The target is the multifunctional methyltransferase subunit Trm112 from Onygenales, with the sequence: MKVLTANFVTCAVKACKGSPASFPLHFSDAELEQEELEFQADFLRNILPRIDWEALVMTANELGFTSLTPLKPEGDAVTDDLLRELHRFLLETQVVEGKLVCGSCGHEYRIKEGIANFLLPSHLGMSLTFCI

The starting binder is an antibody Fv, with the sequence: VH: DVQLQESGPSLVKPSQTLSLTCSVTGDSVIRREWSWIRKFPGNRLEYMGYVDFFGSTYYNPSLKSRISITRDTSKNQYYLDLNSVTTEDTATYYCANGTFEYWGQGTLVTVSA VL: DIVLTQSPATLSVTPGNSVSLSCRASQSISSFLHWYQQKSHESPRLLIKFASVRASGIPSRFSGSGSGTDFTLSINSVETEDFGMYFCQQVFQLPYTFGGGTKLEIK

Folding the sequences together gives this model.
Amino acid sequence: MKVLTANFVTCAVKACKGSPASFPLHFSDAELEQEELEFQADFLRNILPRIDWEALVMTANELGFTSLTPLKPEGDAVTDDLLRELHRFLLETQVVEGKLVCGSCGHEYRIKEGIANFLLPSHLGMSLTFCI
Amino acid sequence: DVQLQESGPSLVKPSQTLSLTCSVTGDSVIRREWSWIRKFPGNRLEYMGYVDFFGSTYYNPSLKSRISITRDTSKNQYYLDLNSVTTEDTATYYCANGTFEYWGQGTLVTVSA
Amino acid sequence: DIVLTQSPATLSVTPGNSVSLSCRASQSISSFLHWYQQKSHESPRLLIKFASVRASGIPSRFSGSGSGTDFTLSINSVETEDFGMYFCQQVFQLPYTFGGGTKLEIK
């Protein structure tokens, strides 16, 4: 699972819709791998406006990357050094094992062999809606 | 399960270098960020710095470039070196992972003549 | 550096009652605050991350709230095992900094 993916997914449990704590999902026990890729400056410049930056920084901290500041870089602050750091973090970093945990309901989405399982049993979606 | 263990001297003389080892089991040193934190007498905690999984480091400016954090991936260990210590460096030293979910037990280091 | 001020310094409570601990930041840190418990002769234990998210294995009687500069750790129905020191930590900007702690003791 690429780190970037976590910035675009939210808790699938129906009861979590509209809750601020349902996004981002929070990593626990994550195992990381590195894959060297060609530097993609133009892709990173294009995706940057679509990123929820504070959520990205929370994800980064949970994965042990503390160099990103919570203030989103804009204009001249978007330097080549920043883009290379984002390239290493967003594109070259894979989460191969672990779990994603919803901050609202506590539901755990297992990551195994780099694949996050977002499938819910139908009763979990209904059960969490009807649970106390 | 992830476990961290500090090791090193409990007594260091002023002007010497304090050297500590953190041994990691249940996780790989190369795949994560690893931190050093110290707790002074009187319950004041200080974040000292990290080494990330790229091998890049951050050091708290309060340590005035006396600090070095390194790692040895073959031994699954990372290290703290604090140069030119004084009695003000007397503290309990902790290693921790970058998310602060796992901490070592802590080791008290006394700096005394 | 960002200063974190914890209050009260000491809080006495009878087991079974509920308590709230305060942490105030010298500037806005959004929700980038962690809470720790530290018992005598133990390492810090992460309780709450990012102001409100319980860490893995933390009982539901612990909860966190707040954003910006004012943060609260709440413990519902305090148990005898909960006595000890509690620290807040900001993870908003380097160097990360800690509060001075609140001692939770039996009344």

Binder residues carry the prefix H: (heavy chain) or L: (light chain), and unprefixed residues belong to the target. Numbering is sequential along each chain and follows no antibody scheme. The site comprises a helix bearing Glu54, Val57, Met58, Asn61 and Glu62, the following loop with Gly64, Phe65, Thr66 and Pro70, a strand-rich segment from His26 to Gln34, and the helical residues Glu85 and Arg88. All structures and outcomes here are computed, and none has been measured. Each variant is built on and compared with the working design, the best sequence up to that point.

Variant 1 is H:F54G + H:S56G + L:F92I. H:Phe54 lies against Gln34, Phe65 and Arg88, H:Ser56 grazes Arg88, and L:Phe92 rests on Pro70. These edits yield a much looser predicted binder. No reliable pose emerges, so new contacts cannot be assigned. Lost aromatic surface and a more flexible CDR-H2 are both plausible causes.

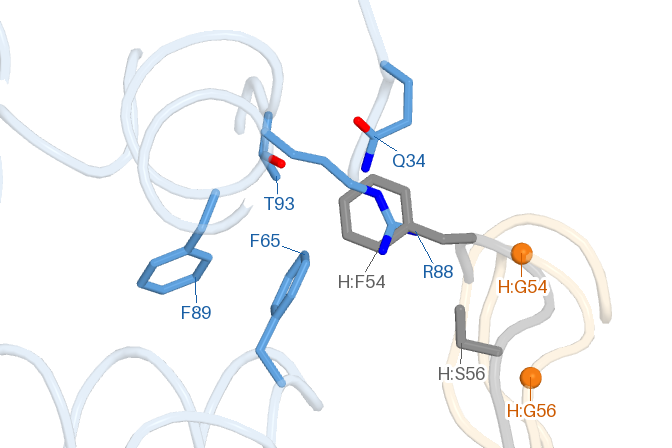
H:F54G and H:S56G beside Gln34, Phe65 and Arg88, with old side chains gray, new ones orange and target residues blue. In every panel, a dashed line is a polar contact in that particular model; some don't hold up in repeat predictions, and the text doesn't count them.

Variant 2 is H:T99N, at a CDR-H3 threonine that leans on Glu62. With this edit in place, predicted binding is stronger, and the variant becomes the working design. H:Asn99 keeps the contact and adds a hydrogen bond to the Glu62 backbone. The longer reach of the amide probably accounts for the gain.

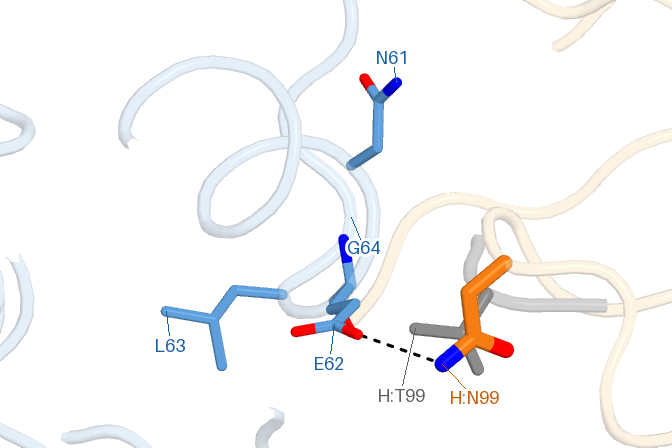
H:T99N beside Asn61, Glu62, Leu63 and Gly64.

Variant 3 is H:E33D + H:F54K + H:N99S. In the working design, H:Glu33 contacts Gly64, H:Phe54 contacts Phe65 and Arg88, and H:Asn99 bonds to the Glu62 backbone. The net prediction is improved binding, and all three edits are carried forward.

H:Asp33 sits against Gly64 and Phe65, makes a main-chain hydrogen bond with Gly64, and bonds to both the backbone and side chain of Thr66. Its neighbour H:Arg32 gains contact with Leu32 and Gly64 and a bond to the Leu63 backbone. In exchange, H:Lys54 only brushes Arg88, and H:Ser99 touches Glu62 without the hydrogen bond. H:Arg31 also loses a salt bridge to Glu31, H:Tyr50 a bond to Thr66, and H:Phe53 its contact with Gln34. The shorter acid may let CDR-H1 settle closer to the target loop, although its effect is not isolated.

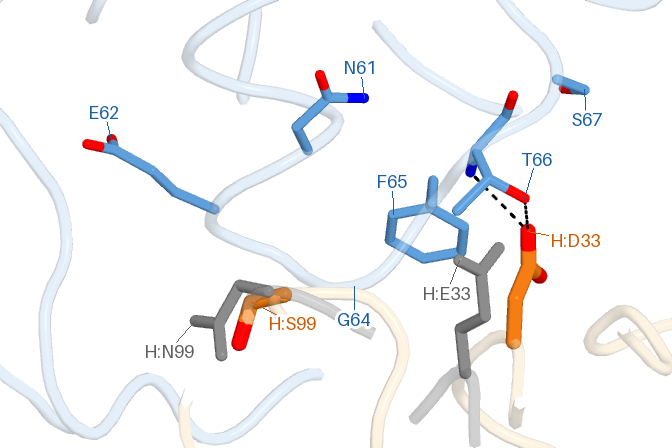
H:E33D and H:N99S beside Glu62, Gly64, Phe65 and Thr66.

Variant 4 is H:Y50W + H:F53I + H:G98N. H:Tyr50 rests on Thr66, H:Phe53 lies against Phe65 and Arg88, and H:Gly98 skims Asn61, Gly64 and Thr66. The computation flags a possible affinity loss, and the edits are dropped. H:Trp50 still meets Thr66, H:Asn98 touches Gly64 and bonds to Thr66, and H:Lys54 gains a salt bridge to Glu85. However, H:Ile53 no longer reaches Arg88, H:Arg32 leaves Gly64, and L:Phe50 leaves Asn61. The lost packing may outweigh the new polar contacts.

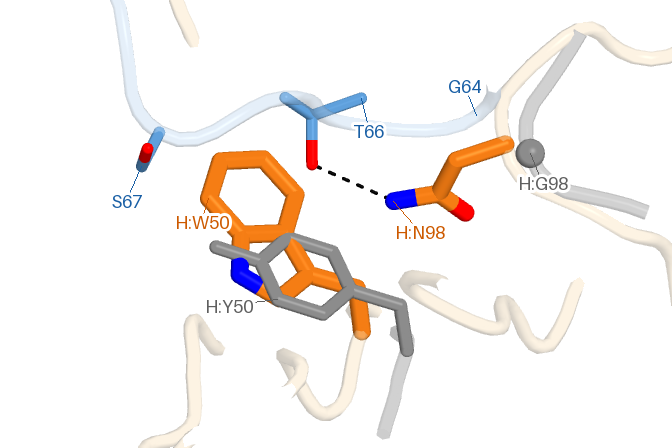
H:G98N and H:Y50W beside Gly64, Thr66 and Ser67.

Variant 5 is L:F32S + L:K49R + L:L94I. L:Phe32 covers Glu54, Val57, Met58 and Pro70. The framework residue L:Lys49 forms a salt bridge with Glu62 and bonds to the Phe27 backbone, while L:Leu94 grazes Thr66. If these edits are introduced, binding is expected to weaken greatly. L:Arg49 preserves both polar links and L:Ile94 has no stable contact, while L:Ser32 keeps only a faint touch on Met58. Removal of the ring from a largely hydrophobic patch is the likeliest cause.

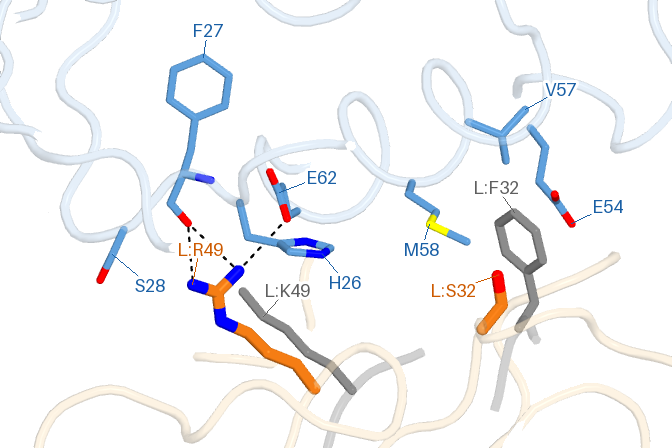
L:K49R and L:F32S beside Phe27, Val57, Met58 and Glu62.

Variant 6 is H:G98K, at the glycine that lightly touches Asn61, Gly64 and Thr66. The edit yields a looser modelled binder. H:Lys98 contacts Gly64, but H:Arg32 loses its hold on Leu32, Leu63 and Gly64. A long side chain here appears to disturb the seating of CDR-H1.

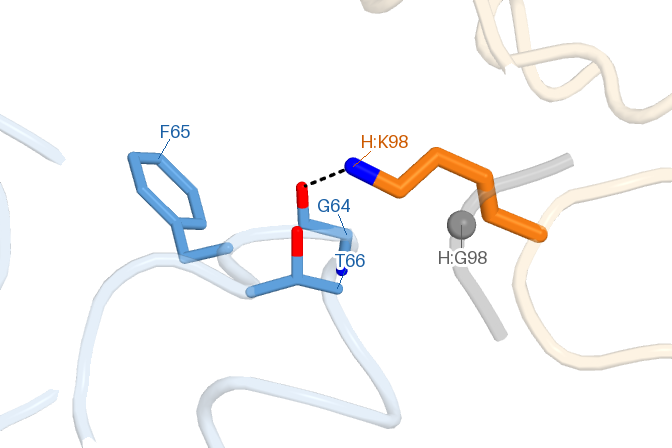
H:G98K beside Gly64, Phe65 and Thr66.

Variant 7 is L:Q93L, at a CDR-L3 glutamine with no consistent target contact. With this edit in place, predicted binding is about the same, and the working design is retained. The leucine does not engage the target either, which probably explains why the change in polarity matters so little.

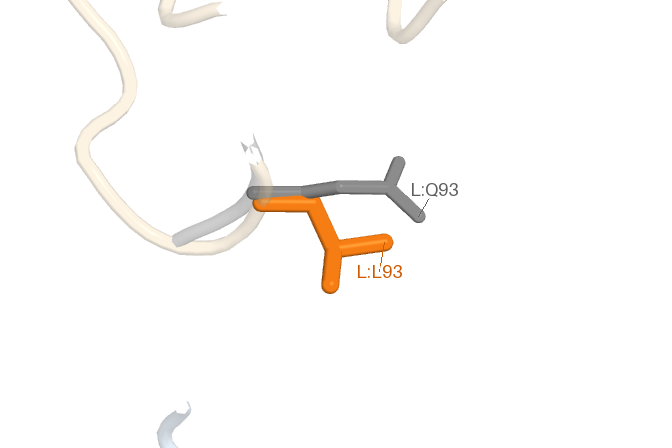
L:Q93L, with no target residue near enough to be drawn.

Variant 8 is L:F50G, at a CDR-L2 ring that lies across Met58, Asn61 and Glu62. The predicted result is poorer binding. Glycine keeps none of these contacts, and H:Arg32 also parts from Gly64. The ring seems to supply useful packing along the helix that the backbone alone cannot replace.

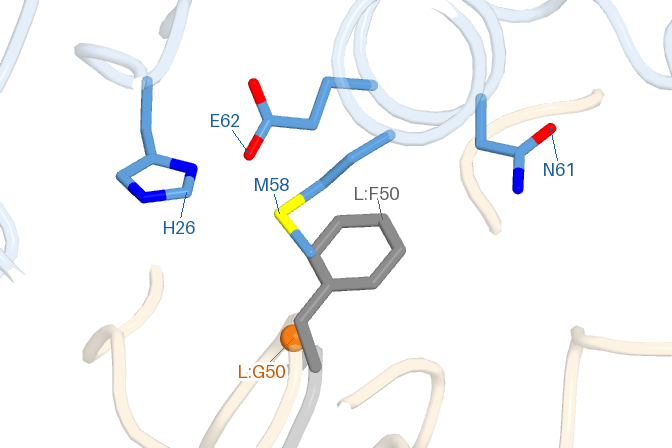
L:F50G beside His26, Met58, Asn61 and Glu62.

Variant 9 is H:Y50G + L:S31Y + L:F50Y. H:Tyr50 contacts Thr66, L:Ser31 brushes Met58, and L:Phe50 spans Met58, Asn61 and Glu62. The computation flags a possible large affinity loss. L:Tyr50 meets His26, Met58 and Glu62 and hydrogen-bonds to Asn61, while L:Tyr31 only skims Pro20 and Met58. H:Gly50 loses Thr66 altogether. The gap left by the heavy-chain tyrosine is a plausible cause, although crowding by the new light-chain tyrosines cannot be excluded.

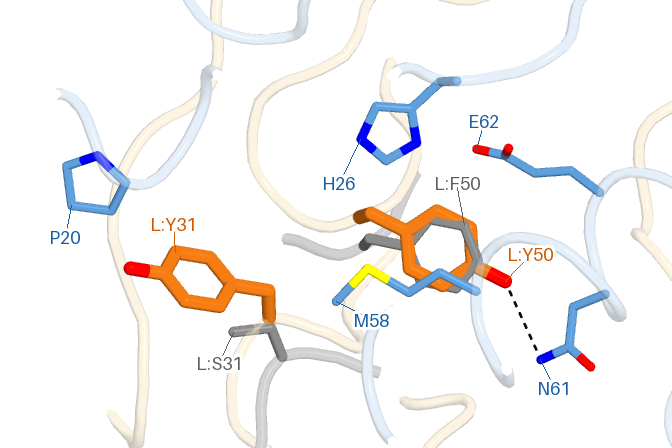
L:F50Y and L:S31Y beside Pro20, His26, Met58, Asn61 and Glu62.

Variant 10 is H:G98L, again at the glycine near Asn61, Gly64 and Thr66. If this edit is introduced, binding is predicted to weaken. H:Leu98 rests on Thr66, while H:Arg32 loses Leu32. Because leucine and lysine both cost H:Arg32 contacts, bulk is a likelier problem than charge.

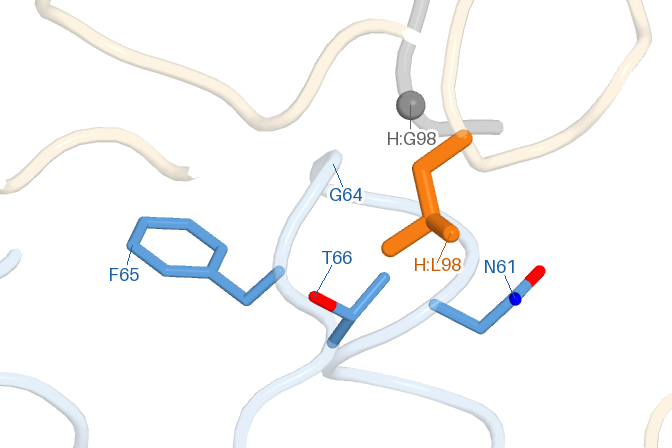
H:G98L beside Asn61, Gly64, Phe65 and Thr66.

Variant 11 is H:R31Y + H:F53Y + H:G98N. H:Arg31 makes marginal contact with Leu32, Glu33, Gln34 and Phe65, H:Phe53 sits on Phe65 and Arg88, and H:Gly98 borders the target loop. These edits yield a binder predicted to be equivalent to the working design, which stays unchanged. H:Tyr31 only grazes Phe65, H:Tyr53 keeps both partners, and H:Asn98 touches Gly64 and bonds to Thr66. L:Phe50 loses Asn61, as in variant 4. Either asparagine is tolerated at H:98, or the accompanying edits offset its cost.

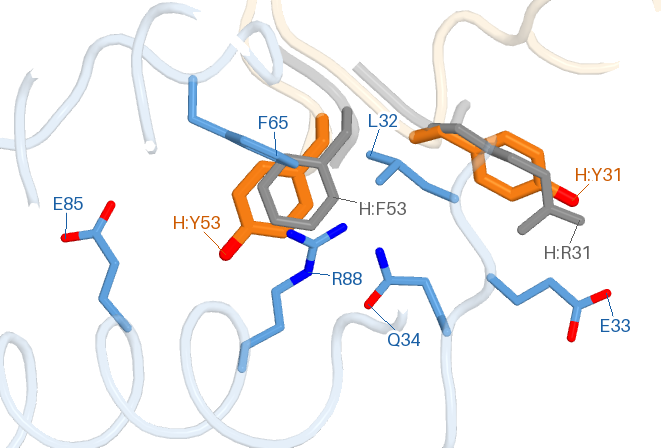
H:F53Y and H:R31Y beside Leu32, Gln34, Phe65 and Arg88.

Variant 12 is H:D33Y + L:F50V + L:V53Y. H:Asp33 hydrogen-bonds to Gly64 and Thr66, L:Phe50 lies along the helix, and L:Val53 touches His26. With these edits in place, predicted binding is far weaker. The modelled complex is too uncertain for contacts to be read. A bulky ring probably cannot reproduce the close polar fit of the aspartate, and the smaller residue at L:50 may add to the loss.

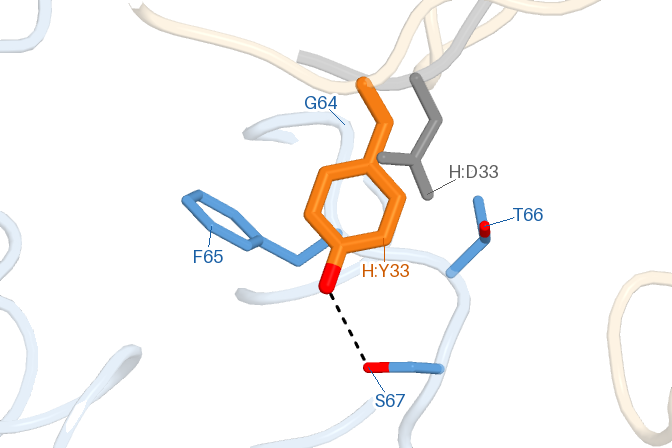
H:D33Y beside Gly64, Phe65, Thr66 and Ser67.

Variant 13 is L:S30D + L:F32Y + L:F92A. L:Ser30 hydrogen-bonds to Glu54, L:Phe32 covers Glu54, Val57, Met58 and Pro70, and L:Phe92 also meets Pro70. The net prediction is much poorer binding. L:Asp30 loses the bond, L:Tyr32 retains only Val57, and L:Ala92 scarcely reaches Pro70. An acid facing Glu54 and thinner hydrophobic packing could both contribute.

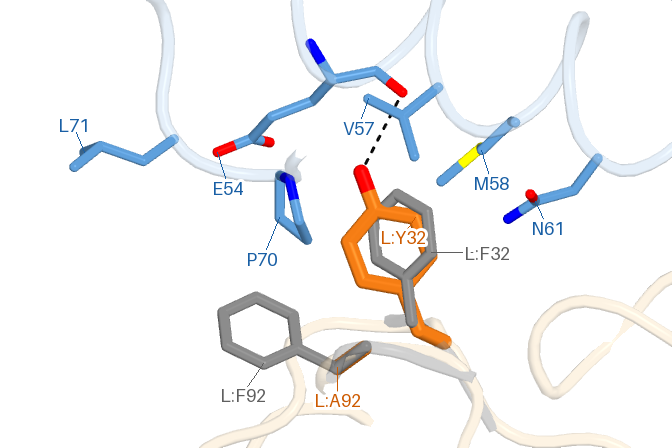
L:F32Y and L:F92A beside Glu54, Val57, Met58 and Pro70.

Variant 14 is L:F32Y + L:F50I + L:V53I. The two phenylalanines cover Pro70 and the helix face from Glu54 to Glu62, and L:Val53 contacts His26. The computation points to a possible large drop in affinity. L:Ile53 keeps His26, but L:Tyr32 holds only Val57 and Met58, and L:Ile50 only Met58. L:Lys49 also loses its salt bridge to Glu62. In both variants containing L:Tyr32 the ring covers less of the target, suggesting that the hydroxyl fits poorly, though neither tests it alone.

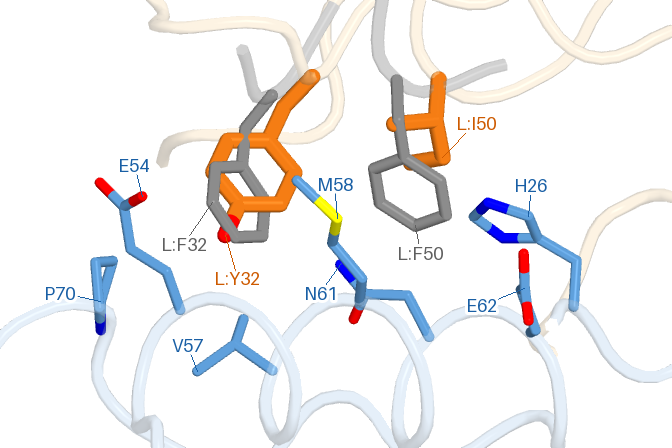
L:F32Y and L:F50I beside Val57, Met58, Glu62 and Pro70.

Variant 15 is H:D33E + H:S99N + H:Y102K. H:Asp33 engages Gly64 through Thr66, H:Ser99 contacts Glu62, and H:Tyr102 brushes Asp29. If these edits are introduced, binding is expected to weaken. H:Glu33 keeps the bonds to Thr66 but loses the main-chain bond with Gly64, and H:Asn99 regains its bond to the Glu62 backbone. H:Lys102 finds no stable partner, and H:Arg32 releases Leu32, Leu63 and Gly64. The longer acid may hold CDR-H1 in a less favorable position.

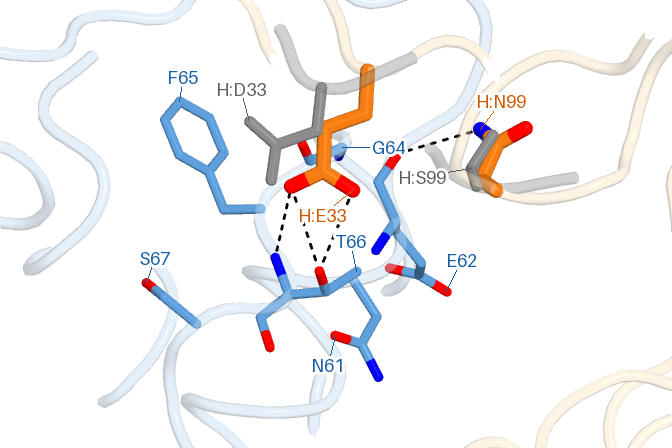
H:D33E and H:S99N beside Glu62, Gly64, Phe65 and Thr66.

Variant 16 is H:R31L + H:D33E + H:S99N. H:Arg31 skims Leu32 through Gln34 and Phe65, H:Asp33 bonds to the target loop, and H:Ser99 leans on Glu62. These edits yield a looser predicted binder. H:Leu31 remains peripheral, H:Glu33 keeps all the hydrogen bonds of the aspartate, and H:Asn99 bonds to the Glu62 backbone. Packing is lost between H:Tyr50 and Thr66 and between L:Lys49 and Glu62. The contacts do not fully explain the result, but variants 15 and 16 together suggest that the H:Asp33 and H:Ser99 pair suits the site better.

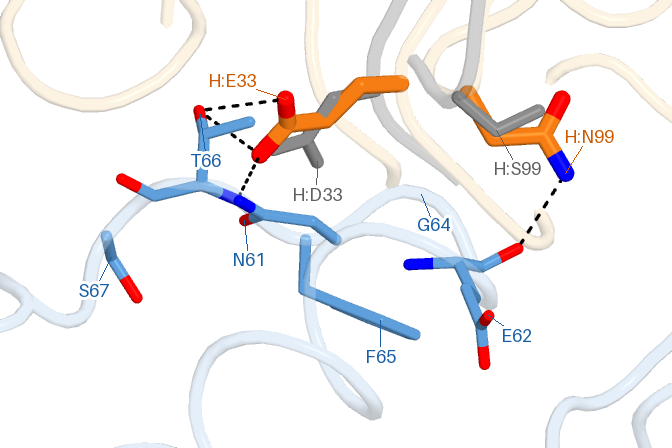
H:D33E and H:S99N beside Asn61, Glu62 and Gly64 through Ser67.

Variant 17 is H:R31L + H:F53Y + L:L94Q. H:Arg31 lightly touches Leu32 through Gln34 and Phe65, H:Phe53 lies against Phe65 and Arg88, and L:Leu94 grazes Thr66. With these edits in place, predicted binding is stronger, and all three are carried forward. H:Leu31 brushes Leu32, Gln34 and Phe65, H:Tyr53 keeps the same partners, and L:Gln94 has no lasting contact. These small changes do not explain the gain, and no single edit can be credited.

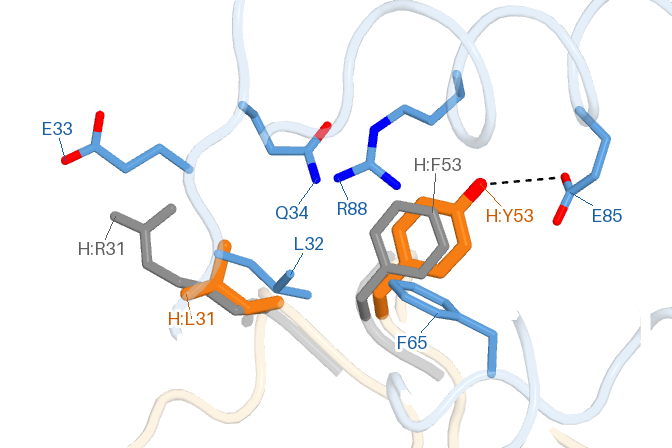
H:F53Y and H:R31L beside Leu32, Gln34, Phe65 and Arg88.

Variant 17 is the best design overall, with a confidently modelled interface and predicted binding far better than that of the starting Fv. Its net edits are H:R31L + H:E33D + H:F53Y + H:F54K + H:T99S + L:L94Q, giving the sequence: VH: DVQLQESGPSLVKPSQTLSLTCSVTGDSVILRDWSWIRKFPGNRLEYMGYVDYKGSTYYNPSLKSRISITRDTSKNQYYLDLNSVTTEDTATYYCANGSFEYWGQGTLVTVSA VL: DIVLTQSPATLSVTPGNSVSLSCRASQSISSFLHWYQQKSHESPRLLIKFASVRASGIPSRFSGSGSGTDFTLSINSVETEDFGMYFCQQVFQQPYTFGGGTKLEIK

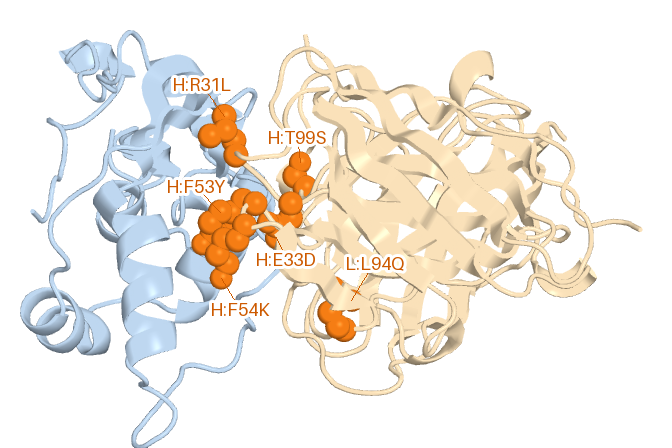
The whole final complex, with the target pale blue, the binder pale orange and side chains that differ from the start shown as orange spheres.

On the heavy chain, the predictions favor a close polar fit to the loop from Gly64 to Thr66. A short acid at H:33 bonds to this loop, and H:Arg32 bonds to the backbones of Ala30 and Leu63. Aromatic rings flank them, with H:Tyr50 on Thr66 and H:Tyr53 on Phe65 and Arg88. A small polar residue suits H:99, with serine favored in combination with H:Asp33. At the rim, H:Tyr102 bonds to Asp29, where the nearby like charge of H:Glu101 remains an untested liability.

On the light chain, the predictions favor phenylalanines at L:32, L:50 and L:92 to cover the helix and Pro70. These are bordered by a hydrogen-bond donor at L:30 for Glu54 and a positive charge at L:49 for Glu62.

The predictions argue against shrinking these light-chain rings and against lysine or leucine at H:98. Tyrosine at H:33 or L:32, glycine at H:50 and an acid at L:30 also look unfavorable, although that evidence comes only from combined edits. The salt bridge from H:Lys54 to Glu85 appears only in variants with weaker predicted binding, so a new contact at the edge is not expected to repay lost packing on the helix and loop.